An exposed β-strand edge poses two chemical problems at once: its backbone needs hydrogen-bond partners, and the mixed nonpolar and charged side chains around it need a complementary surface. The site considered here, on thiamine diphosphokinase from Petrotogaceae, presented such an edge, flanked by a helix on one side and by further strands and the C-terminal tail on the other. All structures and binding outcomes below were computed predictions, and none was measured.

Target sequence: MNIPPNYLIGDLDSANPKDIQWAHENKTTIITYPREKDEIDTELALMYVKEKNEKDVVISCVFGNRIDQEIASIYLLAEYIELNPVILEENVKVGIVNKEKIEEAIPGETWSIIRIGEPVEGLTLEGFKYPLTNENINNFKSLGISNQAIQNQVKITVNKGKVIYIRWINLQW

Starting minibinder, 83 residues: GLNLSYRKILMLTKSDPKRIIIVVVIKDEDTGEKEPVFLLFDVDKDEFSGKEGVPEKILEKVKIKAYRFAKMLEAFVKQKKNN

This is the structural model for those sequences.
């Protein structure tokens, strides 16, 4: 059994103490009593997918409950950036960029580009109503908020640091 | 009856978009105890793996969300192609 974030004891009568000790010795966190932090739910799923060597992850049911869980889950996009994760809900897609991404867009869509974590160097936004060229972001002011796609593709380039994009969508289904 | 609440996160990979990974955290509101459960749902087979110990009412609600997630992704991909 190789589920890294926690060990599920599905049958209490047959629980094996050695599996619990193995997880502890390998620095796998065994939850010894209930945890209340909701980023653990999203993180548990990401750890599972990472252990399976899967990439291009789509996450849903993140938004609409608690803002603290939402913020934590957005930070997990940066933590697990090697999985190329995105959050996709009915009205919004959130992704992460640490070098460059070309994204599909529909002209008229509202997009926001937000620094996450370290200062950003060389932020370039192409295909937007309010473009940026090689912009450095050393603060948390609202630069990049409420932009608009004006092409069917947009390009986001970051020479150093990371940004998230928040793309407001209108699915027909 | 039981005083339970739950949370869920749904996840998939693009290589296998019909197999939904689900983390359900079930809380006993009387004791405050929480238990995370990993579920895998195969959309094509209408089948869970790892459901032992999860109340059937929770499984039904989670299944609805899993189908909706699969449909949402399908709609998103179609919208992109018609762009």
């Amino acid at each position: 059994m190789n589920i890294p974030p926690n060990y599920l004891i599905g049958d209490l009568d047959s629980a094996n103490p050695k599996d619990i000790q193995w997880a502890h010795e390998n620095k796998t966190t065994i939850i010894t009593y209930p945890r209340e932090k909701d980023e653990i739910d999203t993180e548990l799923a990401l750890m599972y997918v990472k252990e399976k060597n899967e990439k291009d992850v789509v996450i849903s049911c993140v938004f609409g409950n608690r803002i603290d869980q939402e913020i934590a889950s957005i930070y997990l996009l940066a933590e697990y950036i090697e999985l190329n994760p995105v959050i996709l809900e009915e009205n919004v897609k959130v992704g992460i960029v640490n070098k460059e991404k070309i994204e599909e867009a529909i002209p008229g869509e509202t997009w926001s580009i937000i620094r996450i974590g370290e200062p950003v160097e060389g932020l370039t936004l192409e295909g937007f109503k309010y473009p940026l060229t090689n912009e450095n972001i050393n603060n948390f002011k609202s630069l990049g908020i409420s932009n608009q796609a004006i092409q069917n593709q947009v390009k986001i380039t970051v020479n150093k640091g990371k940004v998230i994009y928040i793309r407001w969508i209108n699915l027909q289904w | 009856g039981l005083n339970l609440s739950y949370r869920k996160i749904l996840m998939l990979t693009k290589s296998d978009p019909k197999r939904i990974i689900i983390v359900v955290v079930i809380k006993d509101e009387d004791t405050g105890e929480k238990e995370p459960v990993f579920l895998l749902f195969d959309v094509d087979k209408d089948e869970f793996s790892g459901k032992e110990g999860v109340p059937e009412k929770i499984l039904e609600k989670v299944k609805i969300k899993a189908y909706r997630f699969a449909k949402m992704l399908e709609a998103f991909v179609k919208q992109k192609k018609n762009n």

Each design introduced one or more swaps into the working design, meaning the best binder so far, and was compared with it.

The swap I21Y replaced an isoleucine on the binder's second strand that rested against target Tyr48. The predicted verdict was improved binding, and the swap was carried forward. In a shifted pose, the tyrosine kept that contact, reached target Val49 and Lys52, and hydrogen-bonded to Glu54. A ring with a polar tip probably suited this border between nonpolar and charged surface.

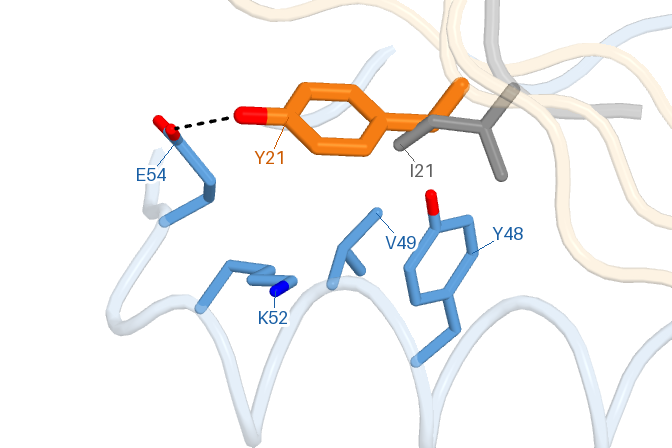
I21Y is shown with the old side chain in gray, the new one in orange, and target Tyr48, Val49, Lys52 and Glu54 in blue. Throughout, dashed lines are the polar contacts of just the one model drawn; the text counts only contacts that most of the models share.

I9N altered a first-strand isoleucine nestled among target Asp41, Thr42, Ala45 and Val62. Predicted binding by this variant trailed far behind that of the working design. No reliable pose emerged, plausibly because an amide is costly to bury where a hydrocarbon had fitted.

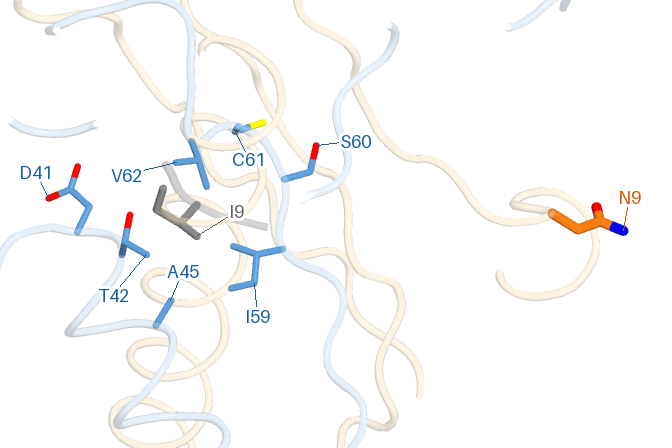
I9N is laid onto the earlier pose, near target Asp41, Thr42, Ala45 and Val62.

V23Y enlarged a second-strand valine that touched Leu44 and Ala45 of the target helix. It registered as a predicted regression. The tyrosine met target Asp41 and Leu44, the pose moved, and the backbone of binder Leu39 lost its hydrogen bond to target Tyr48. The ring may have been too bulky for this space.

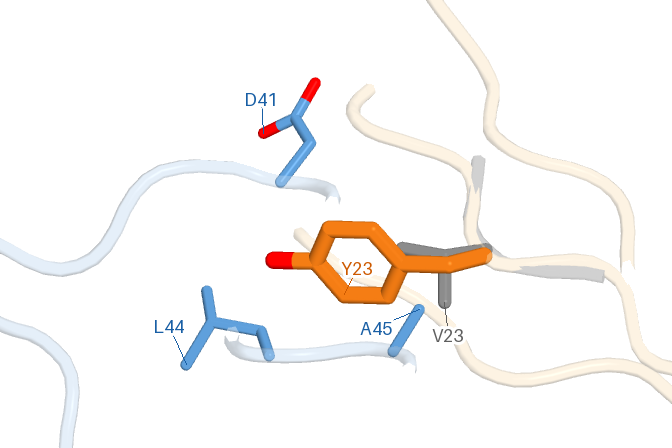
V23Y is shown with target Asp41, Leu44 and Ala45, the old binder laid onto the new pose.

L10Q, F69N and N83Q were combined. Binder Leu10 paired with the backbone of target Ser60 and touched Cys61; Phe69, on the binder helix, covered target Val58 and Ser60; and the binder's terminal Asn83 met target Ala105 and Ile106. The computed verdict was greatly reduced binding. In the altered pose, binder Gln10 preserved the pairing and Gln83 bonded to target Asn152, but binder Asn69 only grazed the edge strand. Lost aromatic cover was a plausible cause, although no swap was isolated.

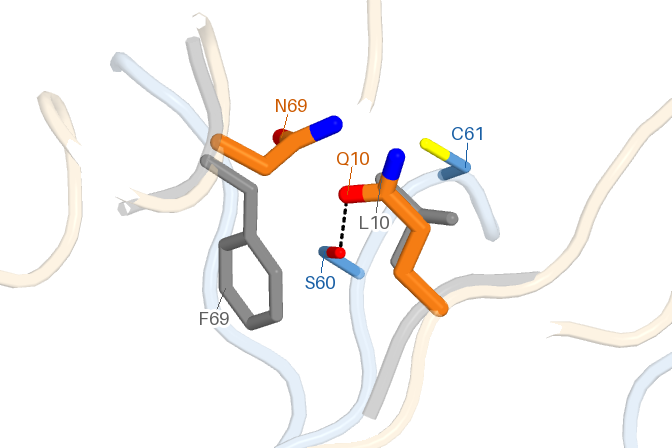
L10Q and F69N are shown with target Ser60 and Cys61, the old binder laid onto the new pose.

R7K, I9W and V23F changed the binder's salt bridge to target Asp41 and the two aliphatic residues beside target Ala45. Modelled binding fell far short of that of the working design. The variant could not be placed with confidence, so crowding by the two rings remained a conjecture.

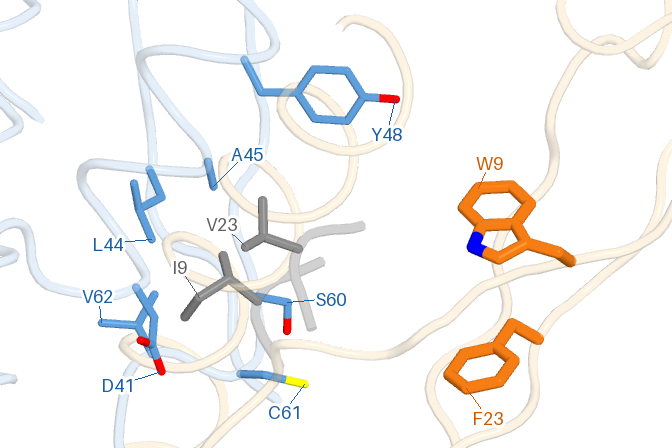
I9W and V23F are laid onto the earlier pose, near target Asp41, Leu44, Ala45 and Val62.

I9K was paired with M72R. Binder Ile9 lay between the target helix and Val62, while the binder's helical Met72 contacted target Leu88, Glu89, Glu90 and Trp173. The prediction was a large step backward. The pose shifted, with the lysine hydrogen-bonded to the target backbone at Cys61 and the arginine at Glu90 and Leu171. These bonds probably did not repay the cost of stripping water from charged groups.

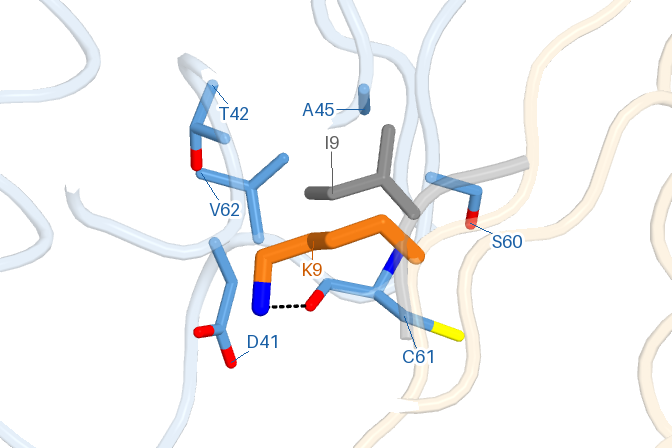
I9K is shown with target Asp41, Thr42, Cys61 and Val62, the old binder laid onto the new pose.

K14M replaced the loop lysine just beyond the binder's first strand, whose backbone paired with target Asp56. The verdict was a reduction in predicted binding. The methionine lay instead against target Val49, Lys52, Glu54 and Val57, and the pairing disappeared. Its preference for a different patch may have drawn the strand out of position.

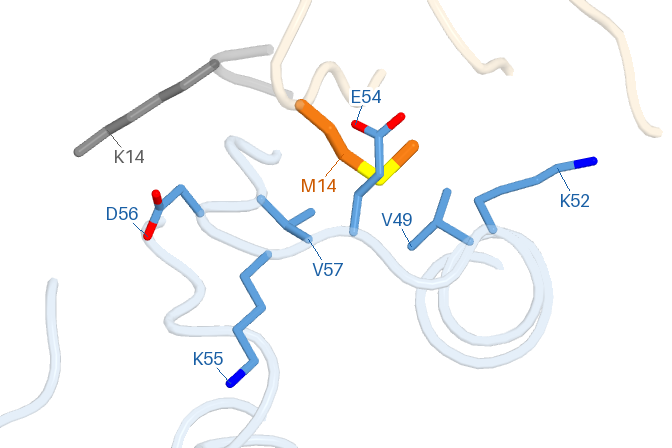
K14M is shown with target Val49, Lys52, Glu54 and Asp56, the old binder laid onto the new pose.

F76Y and K80Q modified the binder helix, where the phenylalanine contacted target Leu88, Lys93, Arg167, Ile169 and Leu171, and the lysine touched target Glu104. Predicted binding surpassed that of the working design, and both swaps were retained. The tyrosine kept most of the packing and hydrogen-bonded to target Lys93 and Arg167, while the glutamine also bonded to Arg167. Neutral polar groups appeared to suit this basic patch.

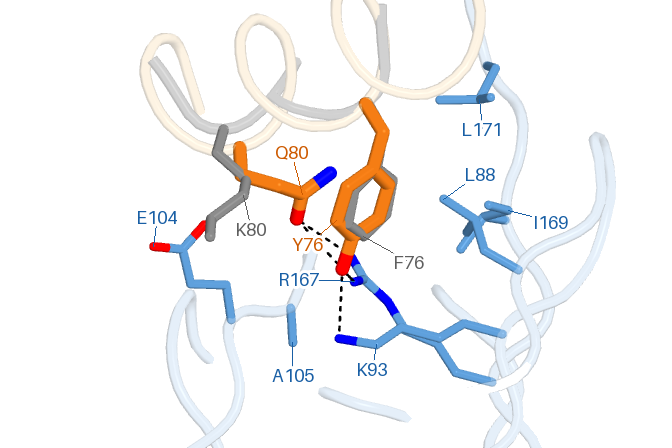
F76Y and K80Q are shown with target Leu88, Lys93, Glu104 and Arg167.

R7Y and K14H altered both ends of the binder's first strand, which were held by the salt bridge to target Asp41 and the backbone bond to target Asp56. The computed result was a severe regression. The tyrosine found no stable partner, the histidine merely brushed target Lys55 and Asp56, and binder Ile9 lost much of its packing. Releasing both ends probably let the strand slip.

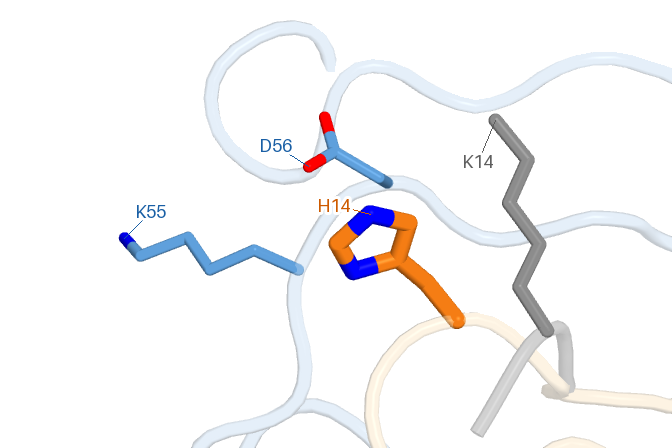
K14H is shown beside target Lys55 and Asp56.

T13Q lengthened a first-strand threonine that leaned on target Glu54. The predicted verdict was much weaker binding. The glutamine made no lasting contact, the pose changed, and binder Leu12 parted from target Val58. The position seemed to accommodate a long side chain poorly.

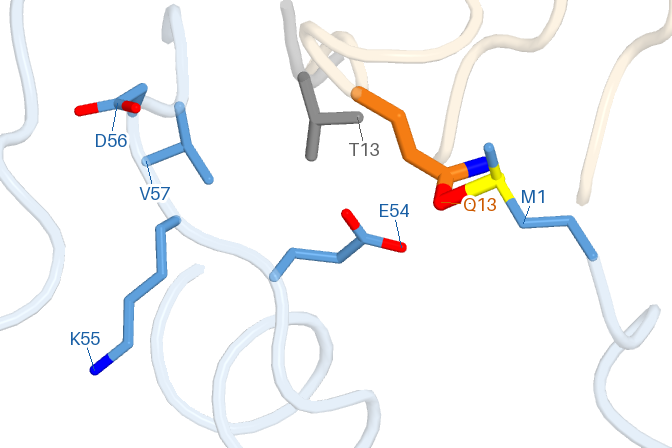
T13Q is shown with target Glu54, Lys55, Asp56 and Val57.

K34E and V37F, on the binder's third strand, accompanied L73F on its helix. The lysine had only skimmed target Lys37, the valine had no consistent target partner, and the leucine scarcely reached target Leu88. Modelled binding exceeded that of the working design, and all three swaps were kept. Binder Phe73 settled against target Val58, whereas binder Glu34 and Phe37 made no persistent contact with the target. Added nonpolar cover may have helped, but indirect effects of the other two swaps could not be excluded.

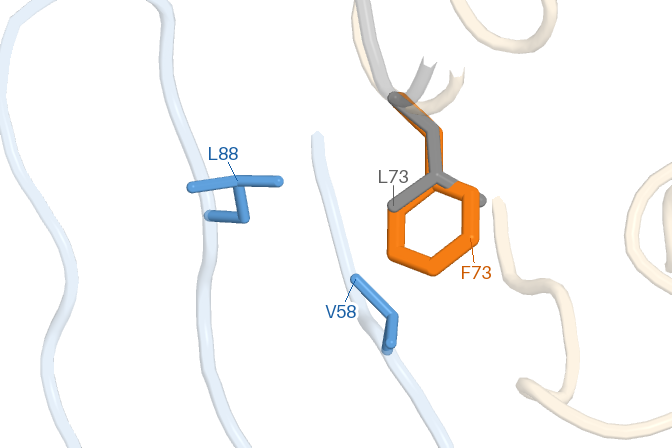
L73F is shown with target Val58 and Leu88.

V25Y and Q80W replaced a second-strand valine in marginal contact with target Asp41 and Leu44, and the glutamine that met target Glu104 and Arg167. The pair amounted to a predicted setback. The tyrosine bonded to the backbone of target Asp41, the tryptophan lay against Glu104 and Arg167, and binder Tyr76 traded target Ile169 for Leu171. These contacts did not clearly explain the decline.

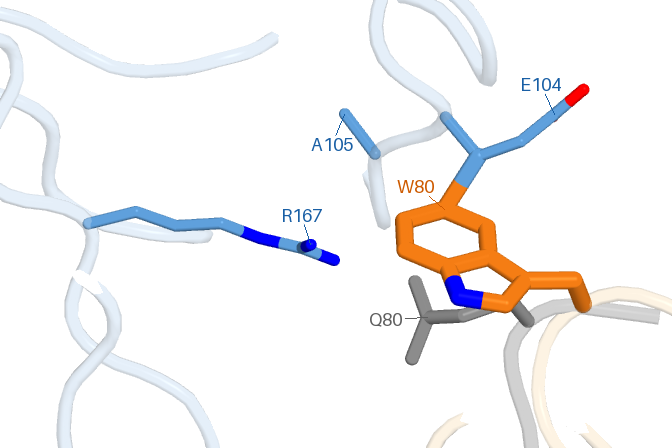
Q80W is shown with target Glu104, Ala105 and Arg167.

F38Y and F73Y added hydroxyls to binder rings that rested on target Tyr48 and Val58, respectively. The computed verdict was essentially unchanged binding, and neither swap was adopted. Both rings kept their partners without forming hydrogen bonds to the target, suggesting that the hydroxyls were tolerated but idle.

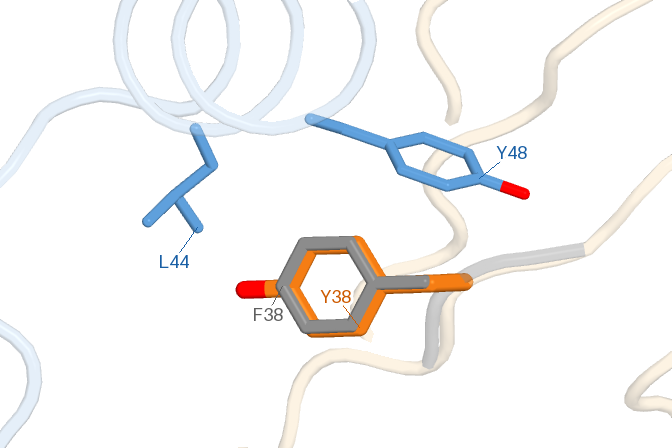
F38Y is shown with target Leu44 and Tyr48.

L10K, R68K and Y76V were made together. Binder Leu10 paired with target Ser60, binder Arg68 formed a salt bridge with target Glu90, and binder Tyr76 bonded to target Lys93 and Arg167. Predicted binding lagged far behind that of the working design. The salt bridge survived, but binder Lys10 lost the backbone pairing and Val76 lacked the tyrosine's hydrogen bonds. Either loss could have contributed.

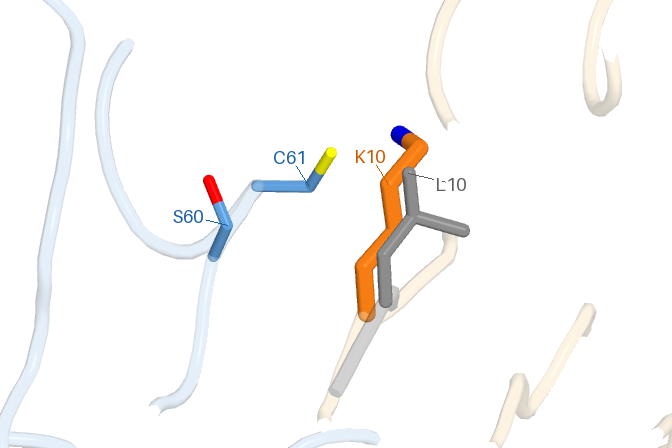
L10K is shown beside target Ser60 and Cys61.

T13S and K14E changed the binder residues that touched target Glu54 and paired with target Asp56. The prediction showed little change, so the working design stood. The serine hydrogen-bonded to target Glu54 and the backbone of Lys55, and the glutamate maintained the pairing. Backbone geometry therefore seemed more important here than charge.

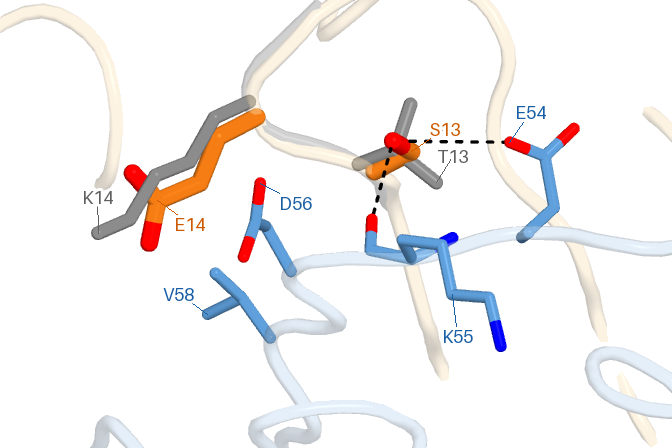
T13S and K14E are shown with target Glu54, Lys55, Asp56 and Val58.

Q80A shortened the binder glutamine that touched target Glu104 and bonded to Arg167. The verdict was about the same predicted binding, and the glutamine stayed. Alanine still reached target Glu104 but gave up the hydrogen bond. That bond thus appeared dispensable, which hinted that F76Y mattered more in the earlier pair, although removal of the lysine might also have helped.

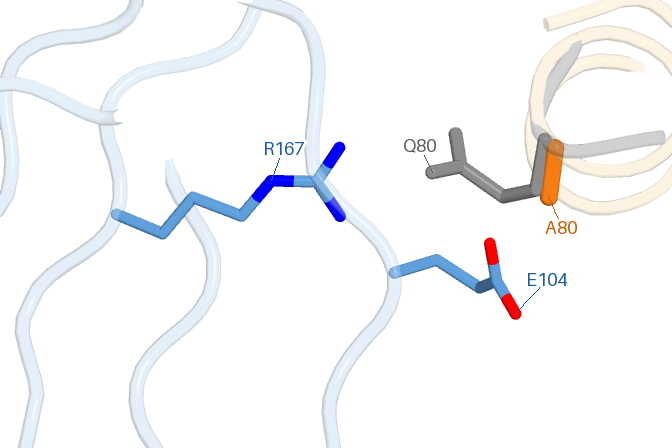
Q80A is shown with target Glu104 and Arg167.

The best design overall carried I21Y, K34E, V37F, L73F, F76Y and K80Q. It had a confidently modelled interface and was predicted to bind far better than the start.

Final sequence: GLNLSYRKILMLTKSDPKRIYIVVVIKDEDTGEEEPFFLLFDVDKDEFSGKEGVPEKILEKVKIKAYRFAKMFEAYVKQQKNN

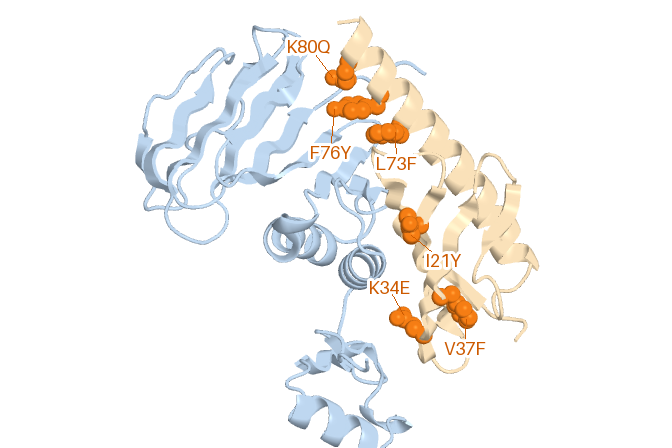
The whole final complex is shown with the target in pale blue, the binder in pale orange, and side chains that differ from the start as orange spheres.

Taken together, the predictions favored a binder strand whose backbone at positions 10, 12 and 14 paired with target Ser60, Val58 and Asp56. Along it, they favored a moderately sized aliphatic residue at 9 and a small hydroxyl-bearing one at 13, with binder Arg7 retained opposite target Asp41. Against the target helix, they preferred tyrosine at binder position 21 and a compact valine at 23. The favored binder helix offered aromatic rings at 69 and 73 to target Val58, a nonpolar methionine at 72, and tyrosine at 76 for target Lys93 and Arg167, although this evidence came from combined swaps. Binder position 80 accepted glutamine or alanine. The changes to avoid, by these predictions, were polar or charged residues at binder position 9, added bulk at 13 or 23, and swaps that loosened the pairing with the target's edge strand.